# Designing a minibinder against an RNase H family protein

The target was an RNase H family protein from *Enterocloster lavalensis*, possibly a single domain of it.

Target sequence: MNRLTSQVNISITATPSKYCAVLAVEKGGTVHKKVVAEDRKASINSNTLQAAIAALKALNRPCMLDIYVNNDYMTGPIRNGWLTEWQRNGWRNARGREVKNRGQWQELAALMAPHSIRLTCTRDV

Starting binder: QSLEEMIEKKMKQIKALSIGAENTEEDYKKGIKKIREKAKKGPVSEDEIHDIFMDVLVKIHSR

Predicted structure:
């Protein structure tokens, strides 16, 4: 019975000094929330990826994920199917150079694989 | 450009990420107060405003 597949909402935000992800799931009419946050000095793009990584590590089973984030650096490659292409081509961008933040992208791609993901860039709202 | 404009823009962006949150006005008011107190001591960047509202977001979703 697939009724146990959880719908999880994940909200992500970051700066060069910290990130935060909020996970929310409804079970039996009750909303359960969890927040993951960390002070981390890195680019906003790297902290955005790290927020997604931290959020997905908090999940213990395959889920249906709605991910909300205001950062095209993260949402573009996922929506455009570039993760699949990078996995095929050895993590090279269109110029033949190693993809920036390759290690984080590799980890994120692996963590995403068991889930169904719908991605919303909140800048568009 | 003004402090108040930066506050309003960033608050709107952060509120858009609040999933399932209700009765949050007091939390955001406290964040705004903190930003204004910080502004008395020197210029406040958009990233610093964002960090403060991120703390608000964490507080809202931790209770």
């Amino acid at each position: 019975m697939n009724r146990l597949t959880s719908q999880v909402n994940i909200s992500i935000t970051a700066t060069p000094s910290k990130y935060c992800a909020v996970l929310a799931v409804e079970k039996g009419g009750t909303v359960h929330k969890k927040v993951v946050a960390e002070d981390r000095k890195a680019s906003i793009n790297s902290n955005t990826l790290q927020a997604a990584i931290a959020a997905l590590k908090a999940l213990n089973r395959p889920c249906m994920l709605d991910i909300y984030v205001n950062n095209d650096y993260m949402t573009g490659p996922i929506r455009n199917g570039w993760l699949t292409e990078w996995q095929r081509n050895g993590w090279r961008n269109a110029r033949g150079r190693e993809v920036k933040n390759r290690g984080q992208w590799q980890e994120l791609a692996a963590l995403m694989a068991p889930h169904s993901i719908r991605l919303t860039c909140t800048r568009d709202v | 450009q003004s402090l108040e404009e930066m506050i309003e823009k960033k608050m709107k962006q952060i509120k858009a990420l609040s999933i399932g949150a209700e009765n949050t006005e007091e939390d955001y008011k406290k964040g705004i107060k903190k930003i204004r107190e910080k502004a008395k001591k020197g210029p406040v960047s958009e990233d610093e405003i964002h960090d403060i509202f991120m703390d608000v977001l964490v507080k809202i979703h931790s209770r």

All structures and binding effects described here came from computational prediction, not experiment.

## Step 1: V58E

V58, in the binder's third helix, rested against target V35. With V58E, predicted affinity fell sharply, and the starting design remained the baseline. The variant could not be placed reliably, probably because a charged carboxylate suited this nonpolar contact poorly.

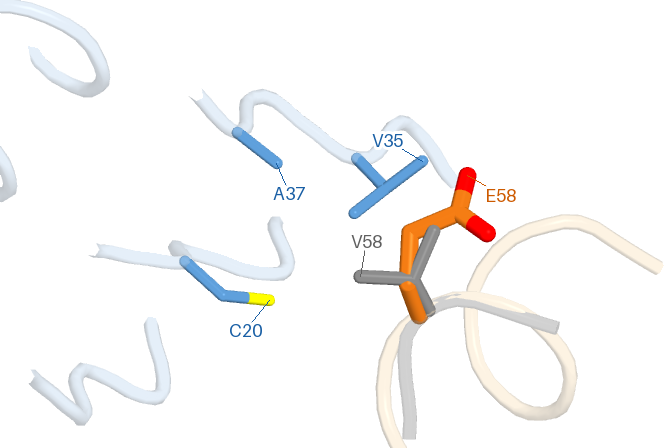
V58E near target C20, V35 and A37, overlaid on the earlier pose, with the old side chain gray, the new one orange and target residues blue. These views use one predicted model apiece and draw its polar contacts as dashes; the text counts only contacts that most of the models share.

## Step 2: G20Y/D51Y

The binder's loop residue G20 grazed target K33, while D51, in the third helix, hydrogen-bonded to target T15 and S17 and lay against K18. Under G20Y/D51Y, modelled engagement was severely impaired, and both mutations were dropped. No dependable arrangement emerged. Either bulky ring might have crowded the interface.

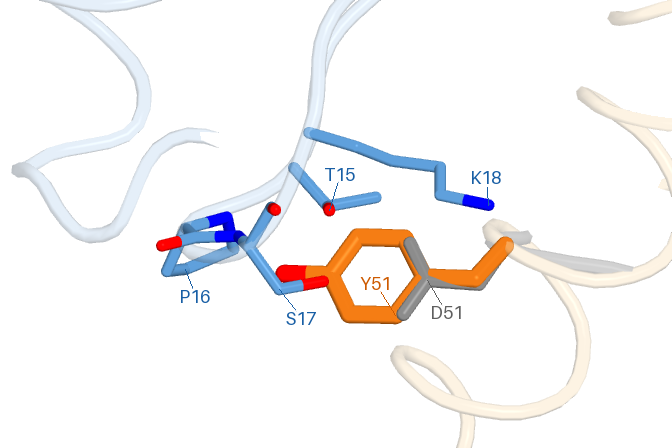
D51Y overlaid on the earlier pose, near target T15, P16, S17 and K18.

## Step 3: L17K

L17, in the binder's first helix, touched target T13, Y68 and T122 and made a backbone hydrogen bond to S11. The L17K variant was predicted to bind far worse than the baseline and was discarded. Its position was uncertain, plausibly because burying lysine's charge was costly.

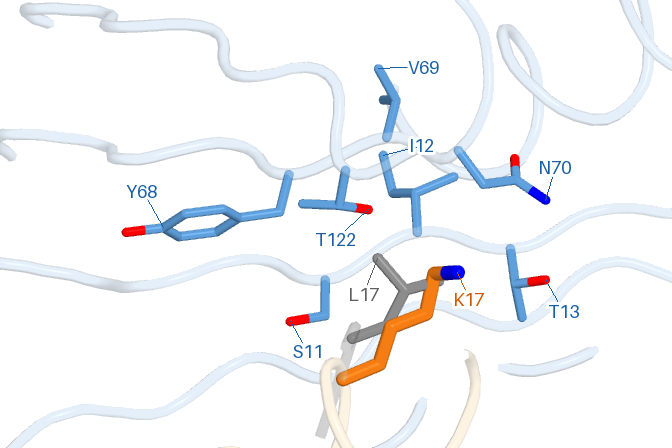
L17K with target S11, I12, T13, Y68, V69, N70 and T122.

## Step 4: H61N

H61, late in the binder's third helix, lay against target V22 and K33. Swapping in H61N gave a stronger predicted binder, which became the baseline. Asparagine kept both contacts and added a hydrogen bond to K33, suggesting that its compact amide suited the lysine. Elsewhere, binder L17 gained contact with target S11, L57 with V22, and D51 with K18 through a backbone hydrogen bond, while M54 lost T15.

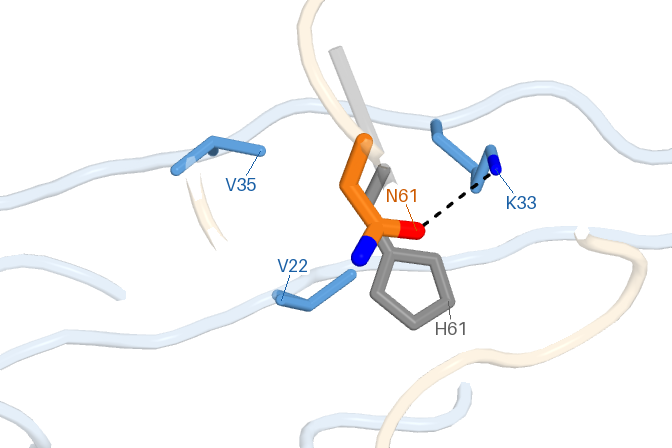
H61N with target V22, K33 and V35.

## Step 5: I14K/D51Y

Binder I14, in the first helix, only brushed target T13, whereas D51 engaged T15, S17 and K18. With I14K/D51Y, computed affinity dropped steeply, and the baseline stood. No convincing complex formed in the model. D51Y was the common factor with step 2, although neither step isolated it.

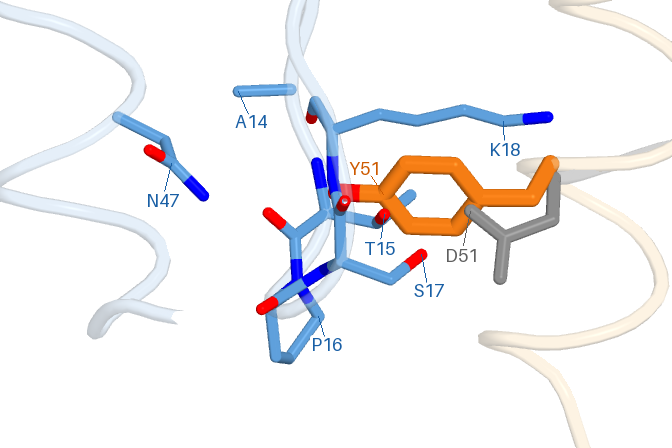
D51Y overlaid on the earlier pose, near target A14, T15, P16, S17, K18 and N47.

## Step 6: L57N

L57, in the binder's third helix, leaned on target V22. Once the binder took on L57N, its predicted engagement was greatly impaired, so leucine stayed. Asparagine only skimmed target C20 and V22, although binder L17 gained contact with Y68. A polar amide probably covered this hydrophobic patch poorly.

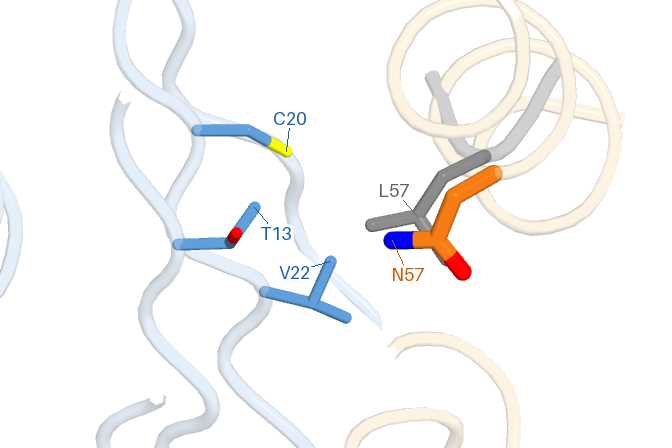
L57N with target T13, C20 and V22.

## Step 7: L17I/D55S

Binder L17 touched target S11 and T13, and D55, in the third helix, formed a salt bridge with target K18. The L17I/D55S variant's predicted binding was judged much worse, and it was set aside. Its placement was unresolved. Serine could not supply the salt bridge, and isoleucine branches closer to the backbone than leucine, so either could have been responsible.

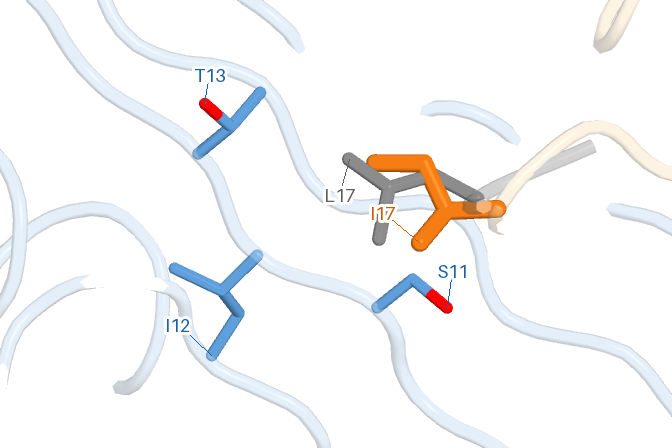
L17I overlaid on the earlier pose, near target S11, I12 and T13.

## Step 8: D51T

Binder D51 still hydrogen-bonded to target T15, S17 and K18. Swapping in D51T left a far weaker predicted binder, so aspartate was retained. The model found no reliable fit. This lone mutation suggested that a hydroxyl could not replace the carboxylate's hydrogen bonds or its charge beside K18.

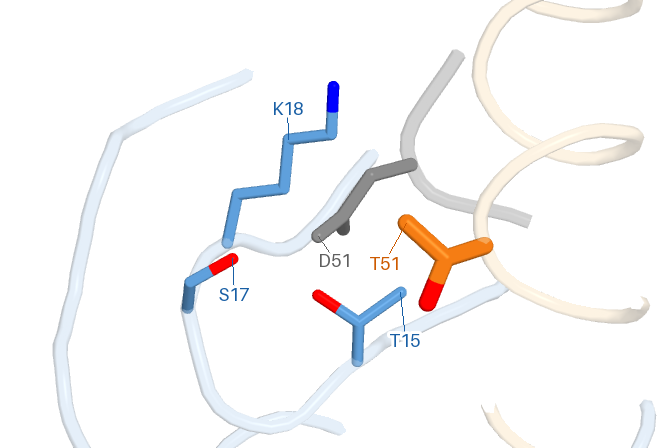
D51T with target T15, S17 and K18.

## Step 9: I19L/L57N

The binder's loop residue I19 contacted target N9 and A24, and L57 contacted V22. With I19L/L57N, predicted affinity fell a long way, and neither mutation was kept. No trustworthy binding mode appeared. L57N had been damaging alone, so little could be concluded about I19L.

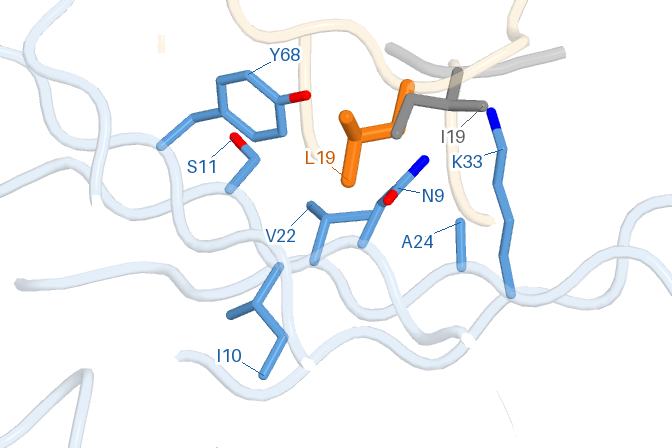
I19L with target N9, I10, S11, V22, A24, K33 and Y68.

## Step 10: D47N/L57I

Binder D47, early in the third helix, sat against target P16, and L57 against V22. Under D47N/L57I, modelled engagement was enhanced, and the pair entered the baseline. N47 kept the P16 contact, while I57 lightly touched target T13, C20 and V22. Binder L17 traded target S11 for V69 and N70, and I19 traded N9 for S11. These shifts did not clearly explain the gain or assign it to either mutation.

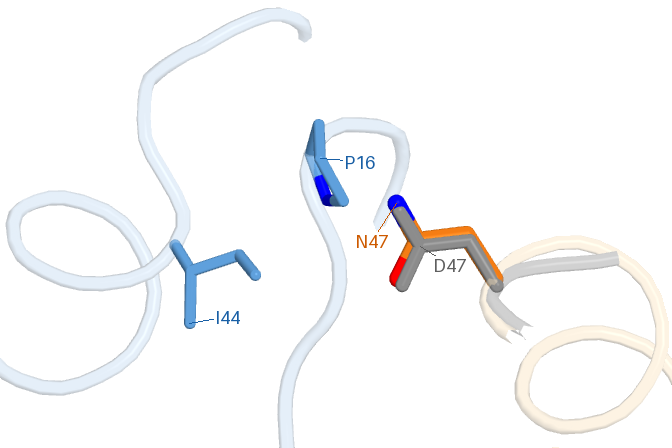
D47N with target P16 and I44.

## Step 11: A16E/M54F

Binder A16, in the first helix, grazed target T122 and V125. M54, in the third, spread across target T13, A14, K18, Y19 and C20. The A16E/M54F variant was predicted to bind far worse and was not adopted. E16 merely brushed T122, and F54 lost A14. Binder L17 also lost target V69, and I19 lost S11 and V22. The added charge or the rigid ring may have unsettled the fit.

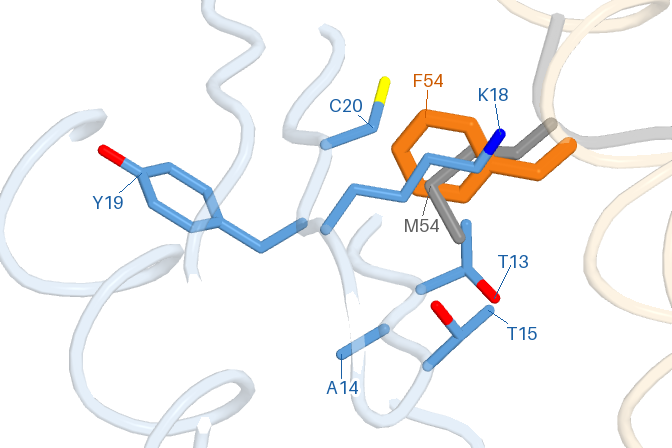
M54F with target T13, A14, T15, K18, Y19 and C20.

## Step 12: V58A

Binder V58 now contacted target C20 as well as V35. Swapping in V58A made the predicted binding much weaker, and valine stayed. The variant lacked a credible placement. Together with V58E, this suggested that the position needed both nonpolar character and enough bulk.

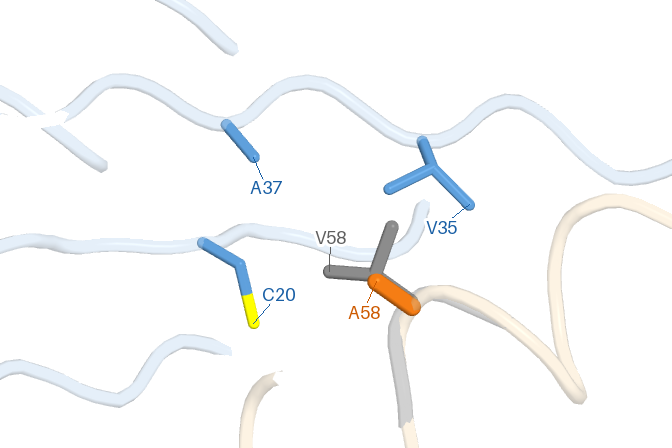
V58A overlaid on the earlier pose, near target C20, V35 and A37.

## Step 13: I19F/D55S

Binder I19 lay against target S11 and V22, and D55 paired with K18. With I19F/D55S, computed affinity plunged, leaving the baseline unchanged. No definite orientation emerged. The missing salt bridge was again a suspect, but phenylalanine might also have been too large for the loop site.

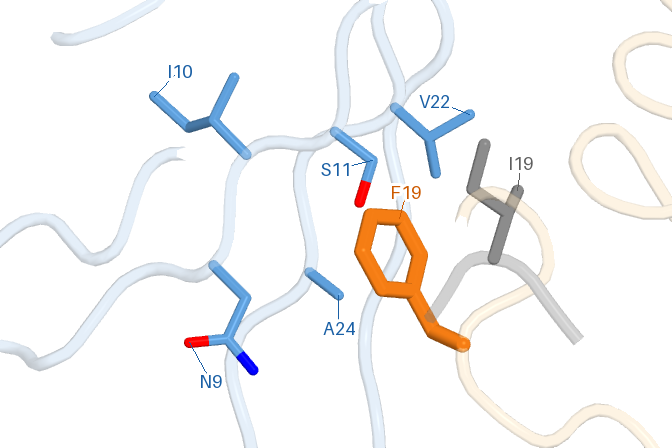
I19F overlaid on the earlier pose, near target N9, I10, S11, V22 and A24.

## Step 14: M54Y/I57F

Binder M54 covered target T13, A14 and K18 through C20, while I57 only skimmed T13, C20 and V22. When the binder took on M54Y/I57F, its predicted engagement was enhanced, making this the new baseline.

Y54 kept methionine's contacts, added T15, and hydrogen-bonded to the backbone of target Y19 and C20. F57 settled against target S11, T13, C20 and V22. Binder Q13 gained target T122 and R123, including a backbone hydrogen bond to T122, while I19 lost S11 and V22 and N47 lost P16. The rings probably covered the target's strands more fully, with tyrosine adding a hydroxyl that F54 had lacked, but neither mutation was tested alone.

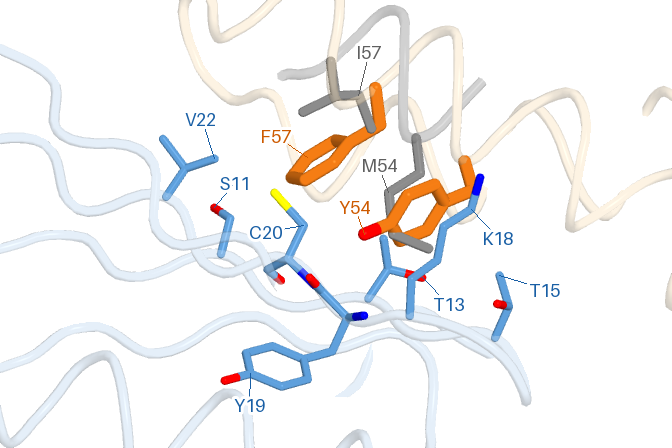
M54Y/I57F with target S11, T13, T15, K18, Y19, C20 and V22.

## Step 15: K12N

K12, in the binder's first helix, rested on target V125. The K12N variant's predicted binding was judged about equivalent, and the baseline kept lysine. The shorter asparagine scarcely reached V125, suggesting that this contact contributed little.

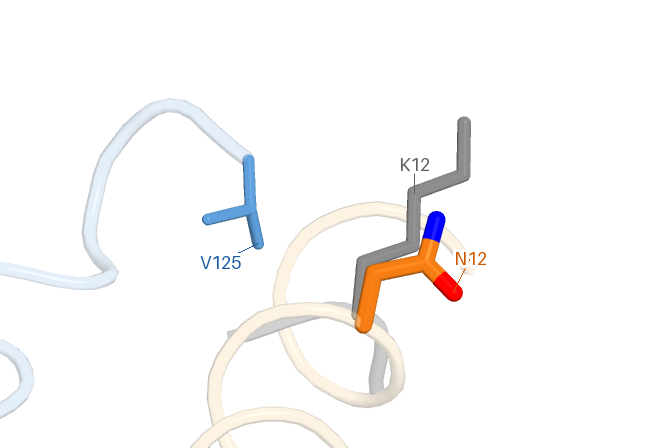
K12N with target V125.

## Step 16: D51A/N61E

Binder D51 by now only grazed target T15, while N61 touched V22 and hydrogen-bonded to K33. Swapping in D51A/N61E left a far weaker predicted binder, which was rejected. It could not be positioned with confidence. The contacts did not reveal why: glutamate might have been expected to suit K33, and D51 may have mattered more than its slight contact implied.

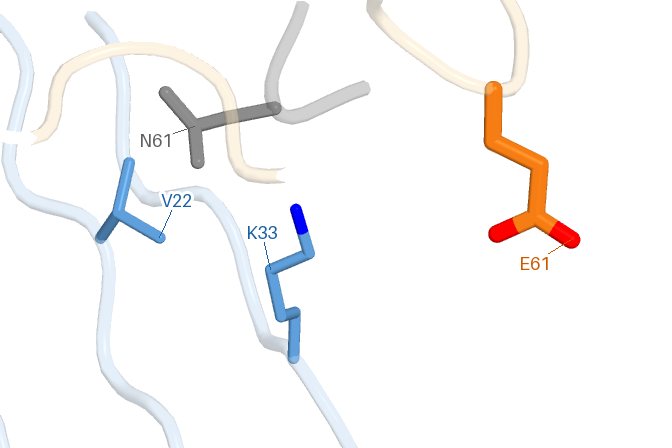
N61E overlaid on the earlier pose, near target V22 and K33.

## The final design

The best design came from step 14 and carried D47N/M54Y/L57F/H61N relative to the start. It was predicted to bind far better than the starting binder, with a confidently modelled interface.

Final binder: QSLEEMIEKKMKQIKALSIGAENTEEDYKKGIKKIREKAKKGPVSENEIHDIFYDVFVKINSR

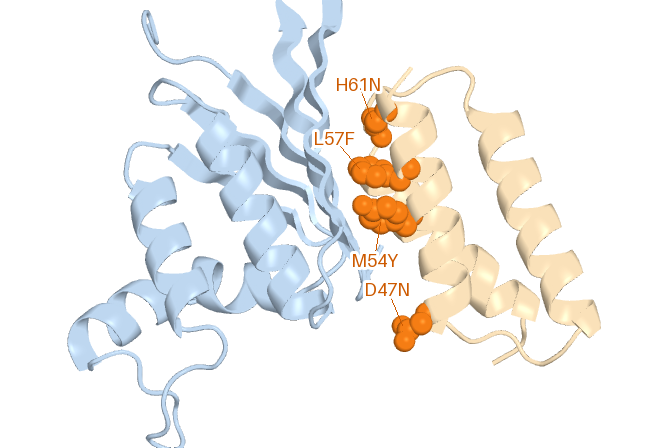
The final complex, with the target pale blue, the binder pale orange and side chains that differ from the start as orange spheres.

## What the target favored

The predictions favored a third helix that laid nonpolar and aromatic side chains across the target's strands. Binder Y54 combined broad coverage with hydrogen bonds to the backbone of target Y19 and C20, F57 covered the patch around C20 and V22, and V58 adjoined C20. Polar residues flanked this core: binder H50 hydrogen-bonded to target T13 and A14, D55 paired with K18, and the amide of N61 met K33. Aspartate also appeared preferred at binder position 51.

From the binder's first helix, the predictions favored leucine at 17, against target T13, Y68, V69, N70 and T122. Binder Q13 and A16 added contacts around target T122, and loop residue I19 met Y68. Position 12 tolerated lysine or asparagine.

The clearest mutations to avoid, each predicted to be very costly alone, were L17K, D51T, L57N, V58E and V58A. Replacing binder I19 or D55 also looked risky, although that evidence came only from paired mutations.